# Antibody Fv designs against Caldisphaera Rpo8

The target was DNA-directed RNA polymerase subunit Rpo8 from Caldisphaera.

Target sequence: MINIEAEVKEIIQSKLQGAKIVNASNGNTQIYFDLVQDMIKISEKDKIQIVIDENKPENLDIYDFCGHGYLVKPEEESRITILSLWGIIFQFEPPLGLKENTKYYLCLRKI

Starting Fv, numbered sequentially along each heavy (HC) and light (LC) chain: VH: EVQLVQSGAEVKKPGESLKISCKGSGYSLTFNAIGWVRQMPGKGLEWMGFIYFLDLDTNYAPSFQGQVTISADKSISTAYLQWSSLKASDTAMYYCARMPSKETDNFFLSWGQGTLVTVSS VL: DIQMTQSPSSLSASVGDRVTITCRASQSISDYLAWYQQKPGKAPKLLIYAADYLKSGVPSRFSGSGSGTDFTLTISSLQPEDFATYYCQQDDSLPLTFGQGTKVEIK

Predicted structure:
């Protein structure tokens, strides 16, 4: 189980209506993801938690968003982690050490 | 927030080479592009090109294609603008600026302080 | 290439005035337009993007409007720190292009 707590550093309204780009960090990990309408209500300076696990989290009700998906590319090629959850892209630097061909839950909440 | 710090002013002669830098601090530039913008003395702003840090892909404005080289070193969060042979007409202020990404949005979120390049015989 | 034409090229105004600057694109750019402020000797600063989205930290007296080919930057009550040159920029298509600038001077 991977657990990342980070601060929202920047939210940018995307060229595509209804989508935003979120940049979050905790000093060790940089997180960059698409924010689609109603996924989570956050503003700059808010704290967020991201949990990533092969197994379904026990307390799904506490999360604002959960998805289930795969790495887009091998971490060795991209030198980052790219998870796709029904086309919603989450990117992490440095790589999180996730396995290819393994399905992961990613759950996100405001804390 | 990301701070962009550019290398210092340059005084050069025609025909000399030059490489100026733009370094990001704060958080990583990996998920951004860095654009370069020229401002000739007393003139407006001209987009020169940009580079994505994730894959180092570049795009140039047609008038600058083949005239300059844009590159980056991800390990030190630094972008570069380079001339192989400067001309007097290259005398200008050069800004770097942070962009969201090449495929979604191409506006300039934050700017470096500028690097003045003076090319005179 | 998409040409961006600003109007006026310069204007004089007093503190407290309402100031309006226009930007016209040579073809439709939807709402893919940004506005920048540049003070002498300083780098440009993003004010507005996507025609009407105010960048975080920019005072609410700045607003943008328009779509298609005609865009407006409005300063509702001009302040001493607003005397600067203003540029529009389209991000609909490459190459990215800027307007020629509008200089706002003290009357």
């Amino acid at each position: 189980m991977i657990n990342i707590e980070a601060e929202v550093k920047e939210i940018i309204q995307s060229k595509l209506q209804g989508a935003k780009i979120v940049n979050a960090s905790n000093g060790n990990t940089q997180i960059y993801f698409d924010l689609v309408q109603d996924m989570i209500k956050i503003s700059e300076k808010d704290k967020i938690q991201i949990v990533i696990d092969e197994n379904k989290p026990e307390n799904l009700d506490i999360y604002d968003f959960c998805g289930h998906g795969y790495l887009v590319k091998p971490e060795e090629e991209s030198r980052i982690t790219i998870l796709s959850l029904w086309g919603i892209i989450f990117q992490f630097e440095p790589p999180l050490g996730l396995k290819e061909n393994t399905k992961y839950y990613l759950c996100l909440r405001k804390i | 927030e990301v701070q962009l710090v550019q290398s210092g002013a340059e005084v050069k002669k025609p025909g000399e080479s030059l490489k100026i830098s733009c370094k990001g601090s704060g958080y990583s530039l990996t998920f951004n592009a860095i654009g370069w913008v020229r401002q000739m003395p007393g003139k407006g702003l001209e987009w020169m090109g940009f580079i994505y840090f994730l894959d180092l892909d570049t795009n140039y404005a047609p008038s600058f294609q083949g005239q300059v080289t844009i590159s980056a070193d991800k390990s030190i969060s630094t972008a570069y603008l380079q001339w192989s042979s400067l001309k007097a007409s290259d005398t200008a202020m050069y800004y770097c600026a942070r962009m969201p990404s090449k495929e979604t949005d191409n506006f300039f979120l934050s700017w470096g302080q500028g690097t003045l390049v003076t090319v005179s015989s | 290439d998409i040409q961006m034409t600003q109007s006026p090229s310069s204007l004089s105004a007093s503190v407290g005035d309402r100031v309006t600057i226009t930007c016209r694109a040579s073809q439709s750019i939807s709402d893919y337009l940004a506005w920048y402020q540049q003070k002498p000797g300083k780098a440009p600063k993003l004010l507005i993007y996507a025609a009407d989205y105010l960048k975080s930290g920019v005072p609410s007296r700045f607003s943008g409007s328009g779509s298609g080919t005609d865009f407006t930057l409005t300063i509702s009550s001009l302040q001493p720190e607003d005397f600067a040159t203003y540029y529009c920029q389209q991000d609909d298509s490459l190459p990215l292009t800027f307007g020629q600038g509008t200089k706002v001077e003290i009357k």

All structures and outcomes here are model predictions, not experimental measurements.

## Design 1: HC Tyr27→Trp, HC Arg98→His

HC Tyr27 lay against target Lys9, Asn23 and Gln30, while HC Arg98 formed a salt bridge with target Glu10. Predicted affinity was far lower than for the starting design. No reliable binding mode emerged. Histidine is shorter and mostly neutral, so the bridge may have failed, although tryptophan's bulk could also have mattered.

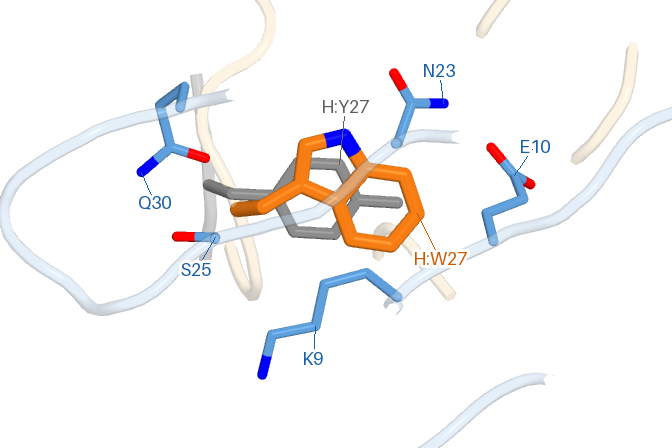
HC Tyr27→Trp near target Lys9, Asn23 and Gln30, with the old side chain gray, the new one orange and target residues blue. Only one of the repeated predictions is pictured each time, with dashes for its possible hydrogen bonds; the text follows the consensus of the predictions, so the two can differ.

## Design 2: HC Ser28→Glu, HC Phe31→Tyr

In CDR-H1, Ser28 touched target Gln30 and hydrogen-bonded to Glu93. HC Phe31 nestled among target Gln30, Tyr32, Ile80, Gln91, Phe92 and Glu93. The calculation strongly disfavored the pair, and the antibody's placement became uncertain. Glutamate could have repelled target Glu93, or tyrosine's hydroxyl could have crowded a snug site.

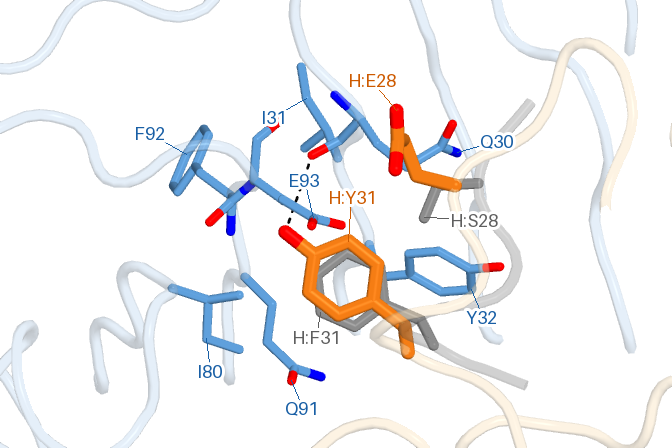
HC Ser28→Glu and Phe31→Tyr beside target Gln30, Tyr32, Ile80 and Glu93.

## Design 3: HC Tyr27→Gln, LC Lys55→Trp

HC Tyr27 covered target Lys9, Asn23 and Gln30, whereas LC Lys55, in CDR-L2, had no persistent partner. This design outperformed the start in silico and became the current lead. HC Gln27 hydrogen-bonded to target Asn23, and LC Trp55 rested against target Glu10 and Ile12. Burying more of Ile12 under a large ring plausibly helped, but neither mutation was tested alone.

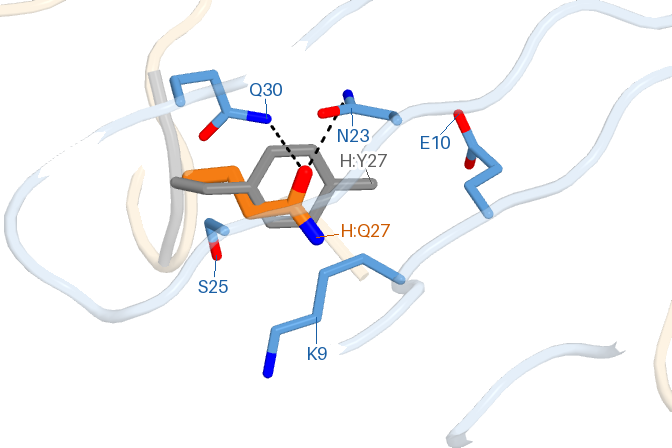
HC Tyr27→Gln among target Lys9, Asn23, Ser25 and Gln30.

## Design 4: HC Leu54→Met, LC Asp31→Glu

HC Leu54, in CDR-H2, touched target Ile80; LC Asp31 made no lasting contact. Predicted affinity rose, and both mutations entered the current lead. HC Met54 kept the hydrophobic contact with Ile80, and LC Glu31 remained unengaged, so the contacts did not explain the gain.

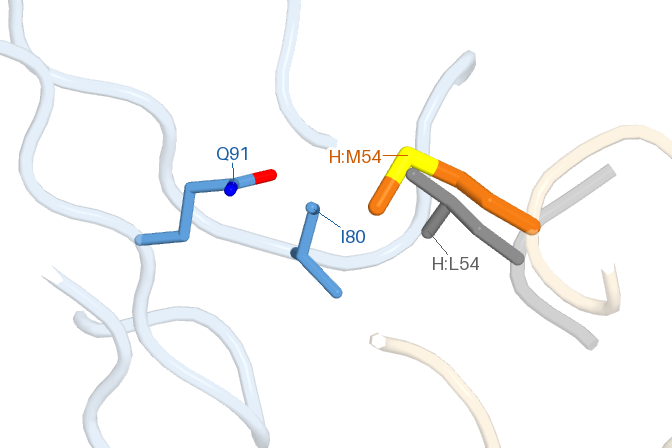
HC Leu54→Met next to target Ile80 and Gln91.

## Design 5: HC Thr30→Asn, LC Tyr49→Thr

HC Thr30 leaned on target Glu93 and hydrogen-bonded to it. Framework residue LC Tyr49 lay over target Ile12 and Gln13, bonding to the latter's backbone. Together the mutations were predicted to be harmful. HC Asn30 preserved the hydrogen bond but not the packing, and LC Thr49 only grazed Gln13. New hydrogen bonds from HC Gln27 and Asn32 apparently could not offset these losses.

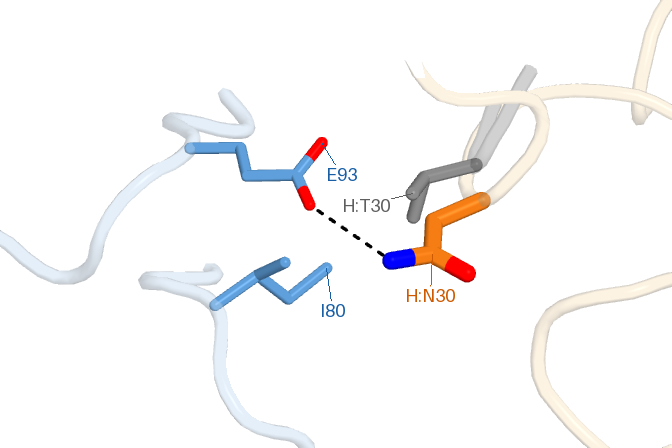
HC Thr30→Asn near target Ile80 and Glu93.

## Design 6: HC Asp105→Leu, HC Asn106→Leu

In CDR-H3, Asp105 hydrogen-bonded to target Ser14 and the Lys15 backbone, while Asn106 had no regular partner. The calculation favored the two leucines, and the current lead took both. HC Leu105 met target Ile21, HC Pro100 gained contact with target Ile12, and HC Leu106 stayed free. Hydrophobic burial may have been worth more than the lost hydrogen bonds.

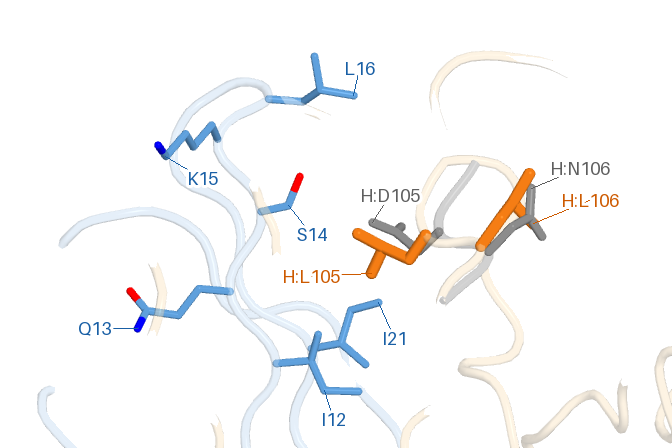
HC Asp105→Leu and Asn106→Leu near target Ile12, Ser14, Lys15 and Ile21.

## Design 7: HC Phe31→Arg, HC Arg98→Lys

HC Phe31 occupied the site around target Tyr32 and Ile80, and HC Arg98 paired with target Glu10. The variant underperformed the current lead by a wide margin in silico, yielding no trustworthy complex. Burying a charge in place of a phenyl ring was probably costly, and lysine, though positive, may not have reproduced arginine's bridge.

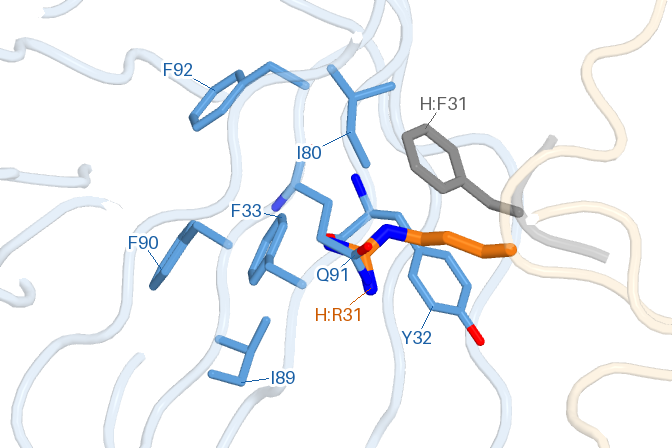
HC Phe31→Arg laid onto the earlier design's pose, near target Tyr32, Ile80, Gln91 and Phe92.

## Design 8: HC Phe31→Met, HC Leu109→Gly

HC Phe31 reached from target Gln30 to Glu93, and HC Leu109, in CDR-H3, touched target Ile12. Predicted affinity fell sharply. HC Met31 retained much of the site but missed target Phe92 and Glu93, and HC Gly109 lost Ile12. HC Lys102 also let go of target Ile21 and Asp34, suggesting that CDR-H3 had shifted.

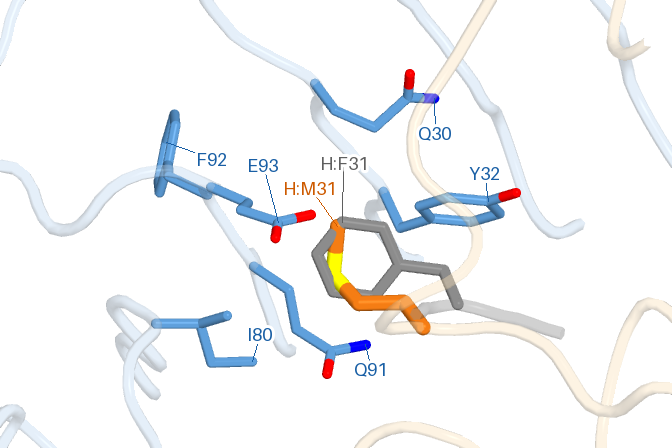
HC Phe31→Met among target Gln30, Tyr32, Ile80 and Gln91.

## Design 9: HC Ser101→Thr, HC Leu109→Val

The HC Ser101 backbone hydrogen-bonded to target Tyr32, while HC Leu109 sat against target Ile12. These conservative mutations were predicted to be very harmful. HC Thr101 lost the bond, HC Val109 merely brushed target Glu10, and HC Lys102 again disengaged, despite gains elsewhere. Valine seemed too short for Ile12, and either β-branched residue could have distorted the loop.

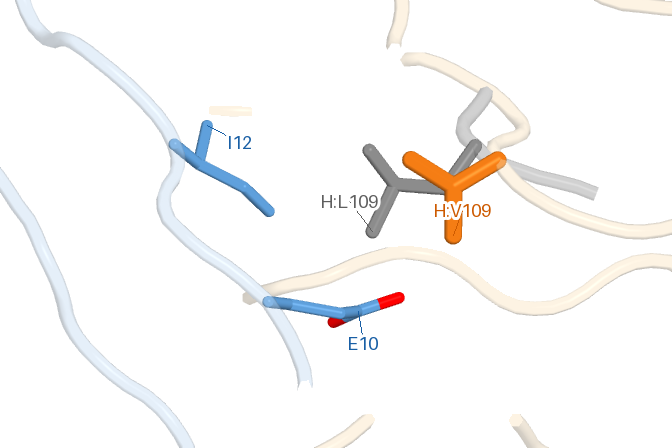
HC Leu109→Val beside target Glu10 and Ile12.

## Design 10: HC Gln27→Lys, LC Asp52→Glu

HC Gln27 by now only skimmed target Lys9, Asn23, Ser25 and Gln30. LC Asp52 formed a salt bridge with target Lys15. The calculation disfavored this design. HC Lys27 brought a positive charge close to Lys9, and the longer LC Glu52 lost the bridge; both changes plausibly worsened the electrostatics.

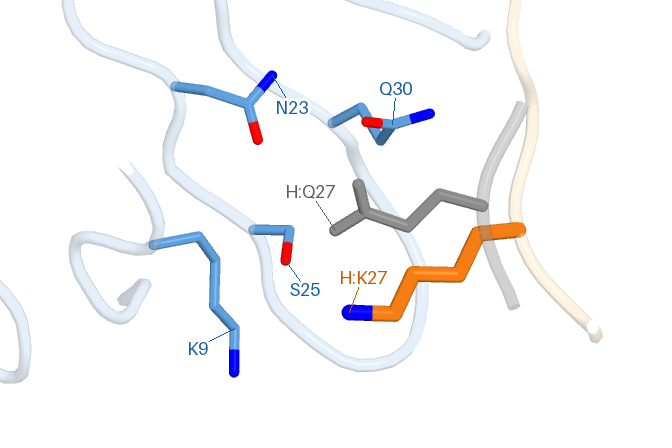
HC Gln27→Lys near target Lys9, Asn23 and Gln30.

## Design 11: HC Gln27→Tyr, HC Lys102→Pro

HC Gln27 was loosely engaged near target Asn23, while HC Lys102 lay along target Ile21 and paired with Asp34. Predicted affinity was much lower. The restored HC Tyr27 fitted against target Lys9, Glu10, Asn23 and Gln30, hydrogen-bonding to Glu10 and Asn23, but HC Pro102 lost both partners. Proline, which also constrains the backbone, was the likelier cause.

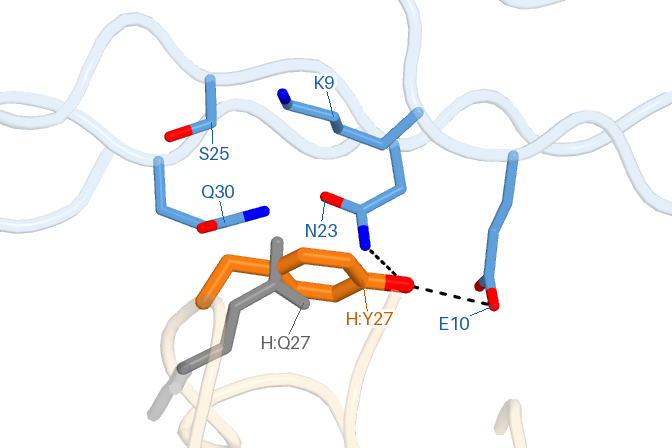
HC Gln27→Tyr among target Lys9, Glu10, Asn23 and Gln30.

## Design 12: HC Lys102→Glu, HC Glu103→Asp

HC Lys102 contacted target Ile21 and bridged to Asp34; HC Glu103 had no stable partner. The pair was predicted to be helpful and joined the current lead. HC Glu102 kept Ile21 and hydrogen-bonded to target Tyr32, despite sitting near the like-charged Asp34, while HC Asp103 stayed free. LC Ala50 gained packing with target Lys15, and HC Phe31 lost target Phe92. A long side chain beside Ile21 seemed to matter more than the salt bridge.

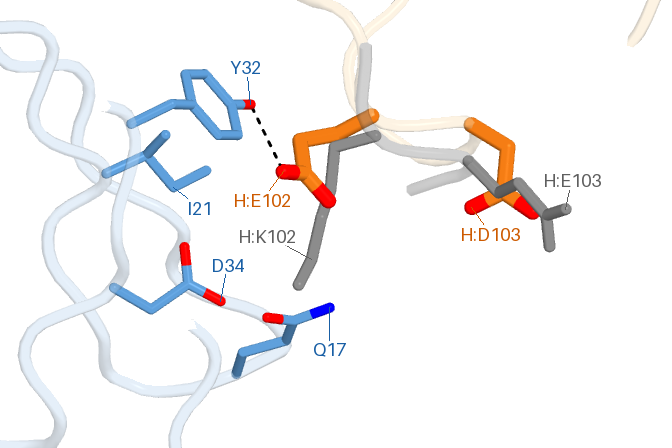
HC Lys102→Glu and Glu103→Asp near target Ile21, Tyr32 and Asp34.

## Design 13: HC Thr104→Lys, LC Ser56→His

HC Thr104 touched target Leu16, and LC Ser56 hydrogen-bonded to target Glu44. In silico, the variant underperformed the current lead. LC His56 kept its bond and added packing, but HC Lys104 left Leu16. Losing that nonpolar contact was the more apparent cost.

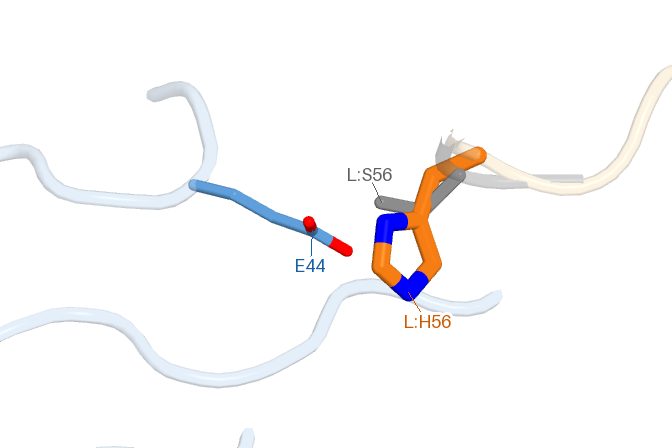
LC Ser56→His beside target Glu44.

## Design 14: HC Glu102→Val, LC Tyr49→Ile

HC Glu102 engaged target Ile21 and Tyr32, while LC Tyr49 covered target Ile12 and bonded to the Gln13 backbone. The calculation heavily disfavored the design and could not settle on a binding mode. Both replacements were shorter and lacked side-chain hydrogen-bonding groups, so either could have been responsible.

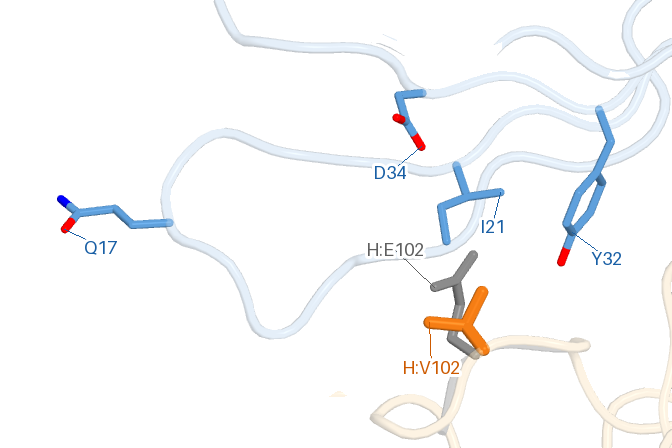
HC Glu102→Val near target Ile21, Tyr32 and Asp34.

## Design 15: HC Phe31→Tyr, LC Ala50→Asp

HC Phe31 contacted target Gln30, Tyr32, Gln91 and Glu93. LC Ala50 sat against target Lys15 and hydrogen-bonded to it through the backbone. Predicted affinity dropped steeply, with no dependable structure of the complex. The added hydroxyl was suspect, as in Design 2, but aspartate might also have crowded Lys15 despite its complementary charge.

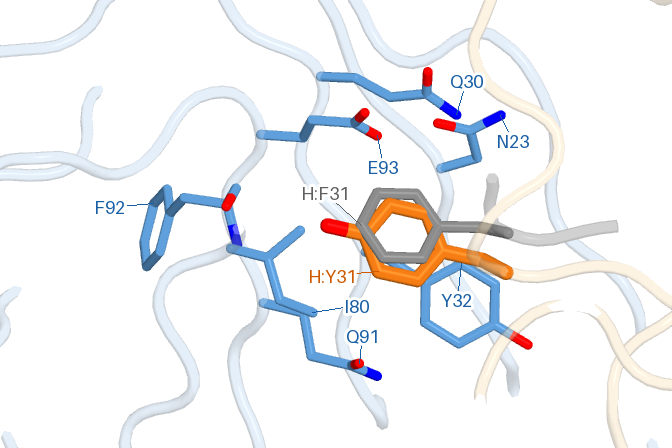
HC Phe31→Tyr among target Gln30, Tyr32, Gln91 and Glu93.

## The final design and what Rpo8 wants

Design 12 was the best overall, with a confidently modelled interface and far higher predicted affinity than the start. It carried HC Gln27, Met54, Glu102, Asp103, Leu105 and Leu106, plus LC Glu31 and Trp55. In this model LC Glu31 bridged to target Lys15, while HC Leu105 no longer made a steady contact.

Final sequence: VH: EVQLVQSGAEVKKPGESLKISCKGSGQSLTFNAIGWVRQMPGKGLEWMGFIYFMDLDTNYAPSFQGQVTISADKSISTAYLQWSSLKASDTAMYYCARMPSEDTLLFFLSWGQGTLVTVSS VL: DIQMTQSPSSLSASVGDRVTITCRASQSISEYLAWYQQKPGKAPKLLIYAADYLWSGVPSRFSGSGSGTDFTLTISSLQPEDFATYYCQQDDSLPLTFGQGTKVEIK

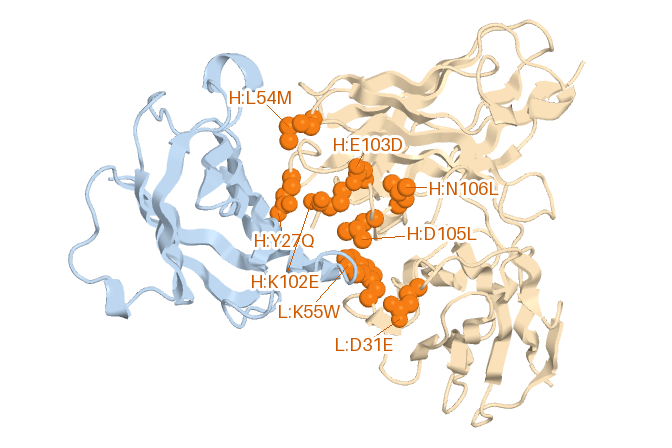
The final complex, with the target pale blue, the binder pale orange and side chains differing from the start as orange spheres.

Because mutations came in pairs, preferences at single positions remained inferences. The predictions favored phenylalanine at HC 31, against target Tyr32 and Gln91, with HC Ser28 and Thr30 bonding to target Glu93 and HC Met54 covering Ile80. They favored substantial hydrophobic cover for target Ile12, from HC Pro100, HC Leu109, LC Tyr49 and LC Trp55. HC 102 suited a long, polar-tipped side chain beside target Ile21, and HC 104 a threonine against Leu16. The favored charge pairs were HC Arg98 with target Glu10, and LC Glu31 and Asp52 with target Lys15, next to a small LC Ala50.

The calculations argued against replacing HC Phe31 or Arg98, shortening HC Leu109 or LC Tyr49, putting proline or valine at HC 102, and placing a positive charge at HC 27 near target Lys9.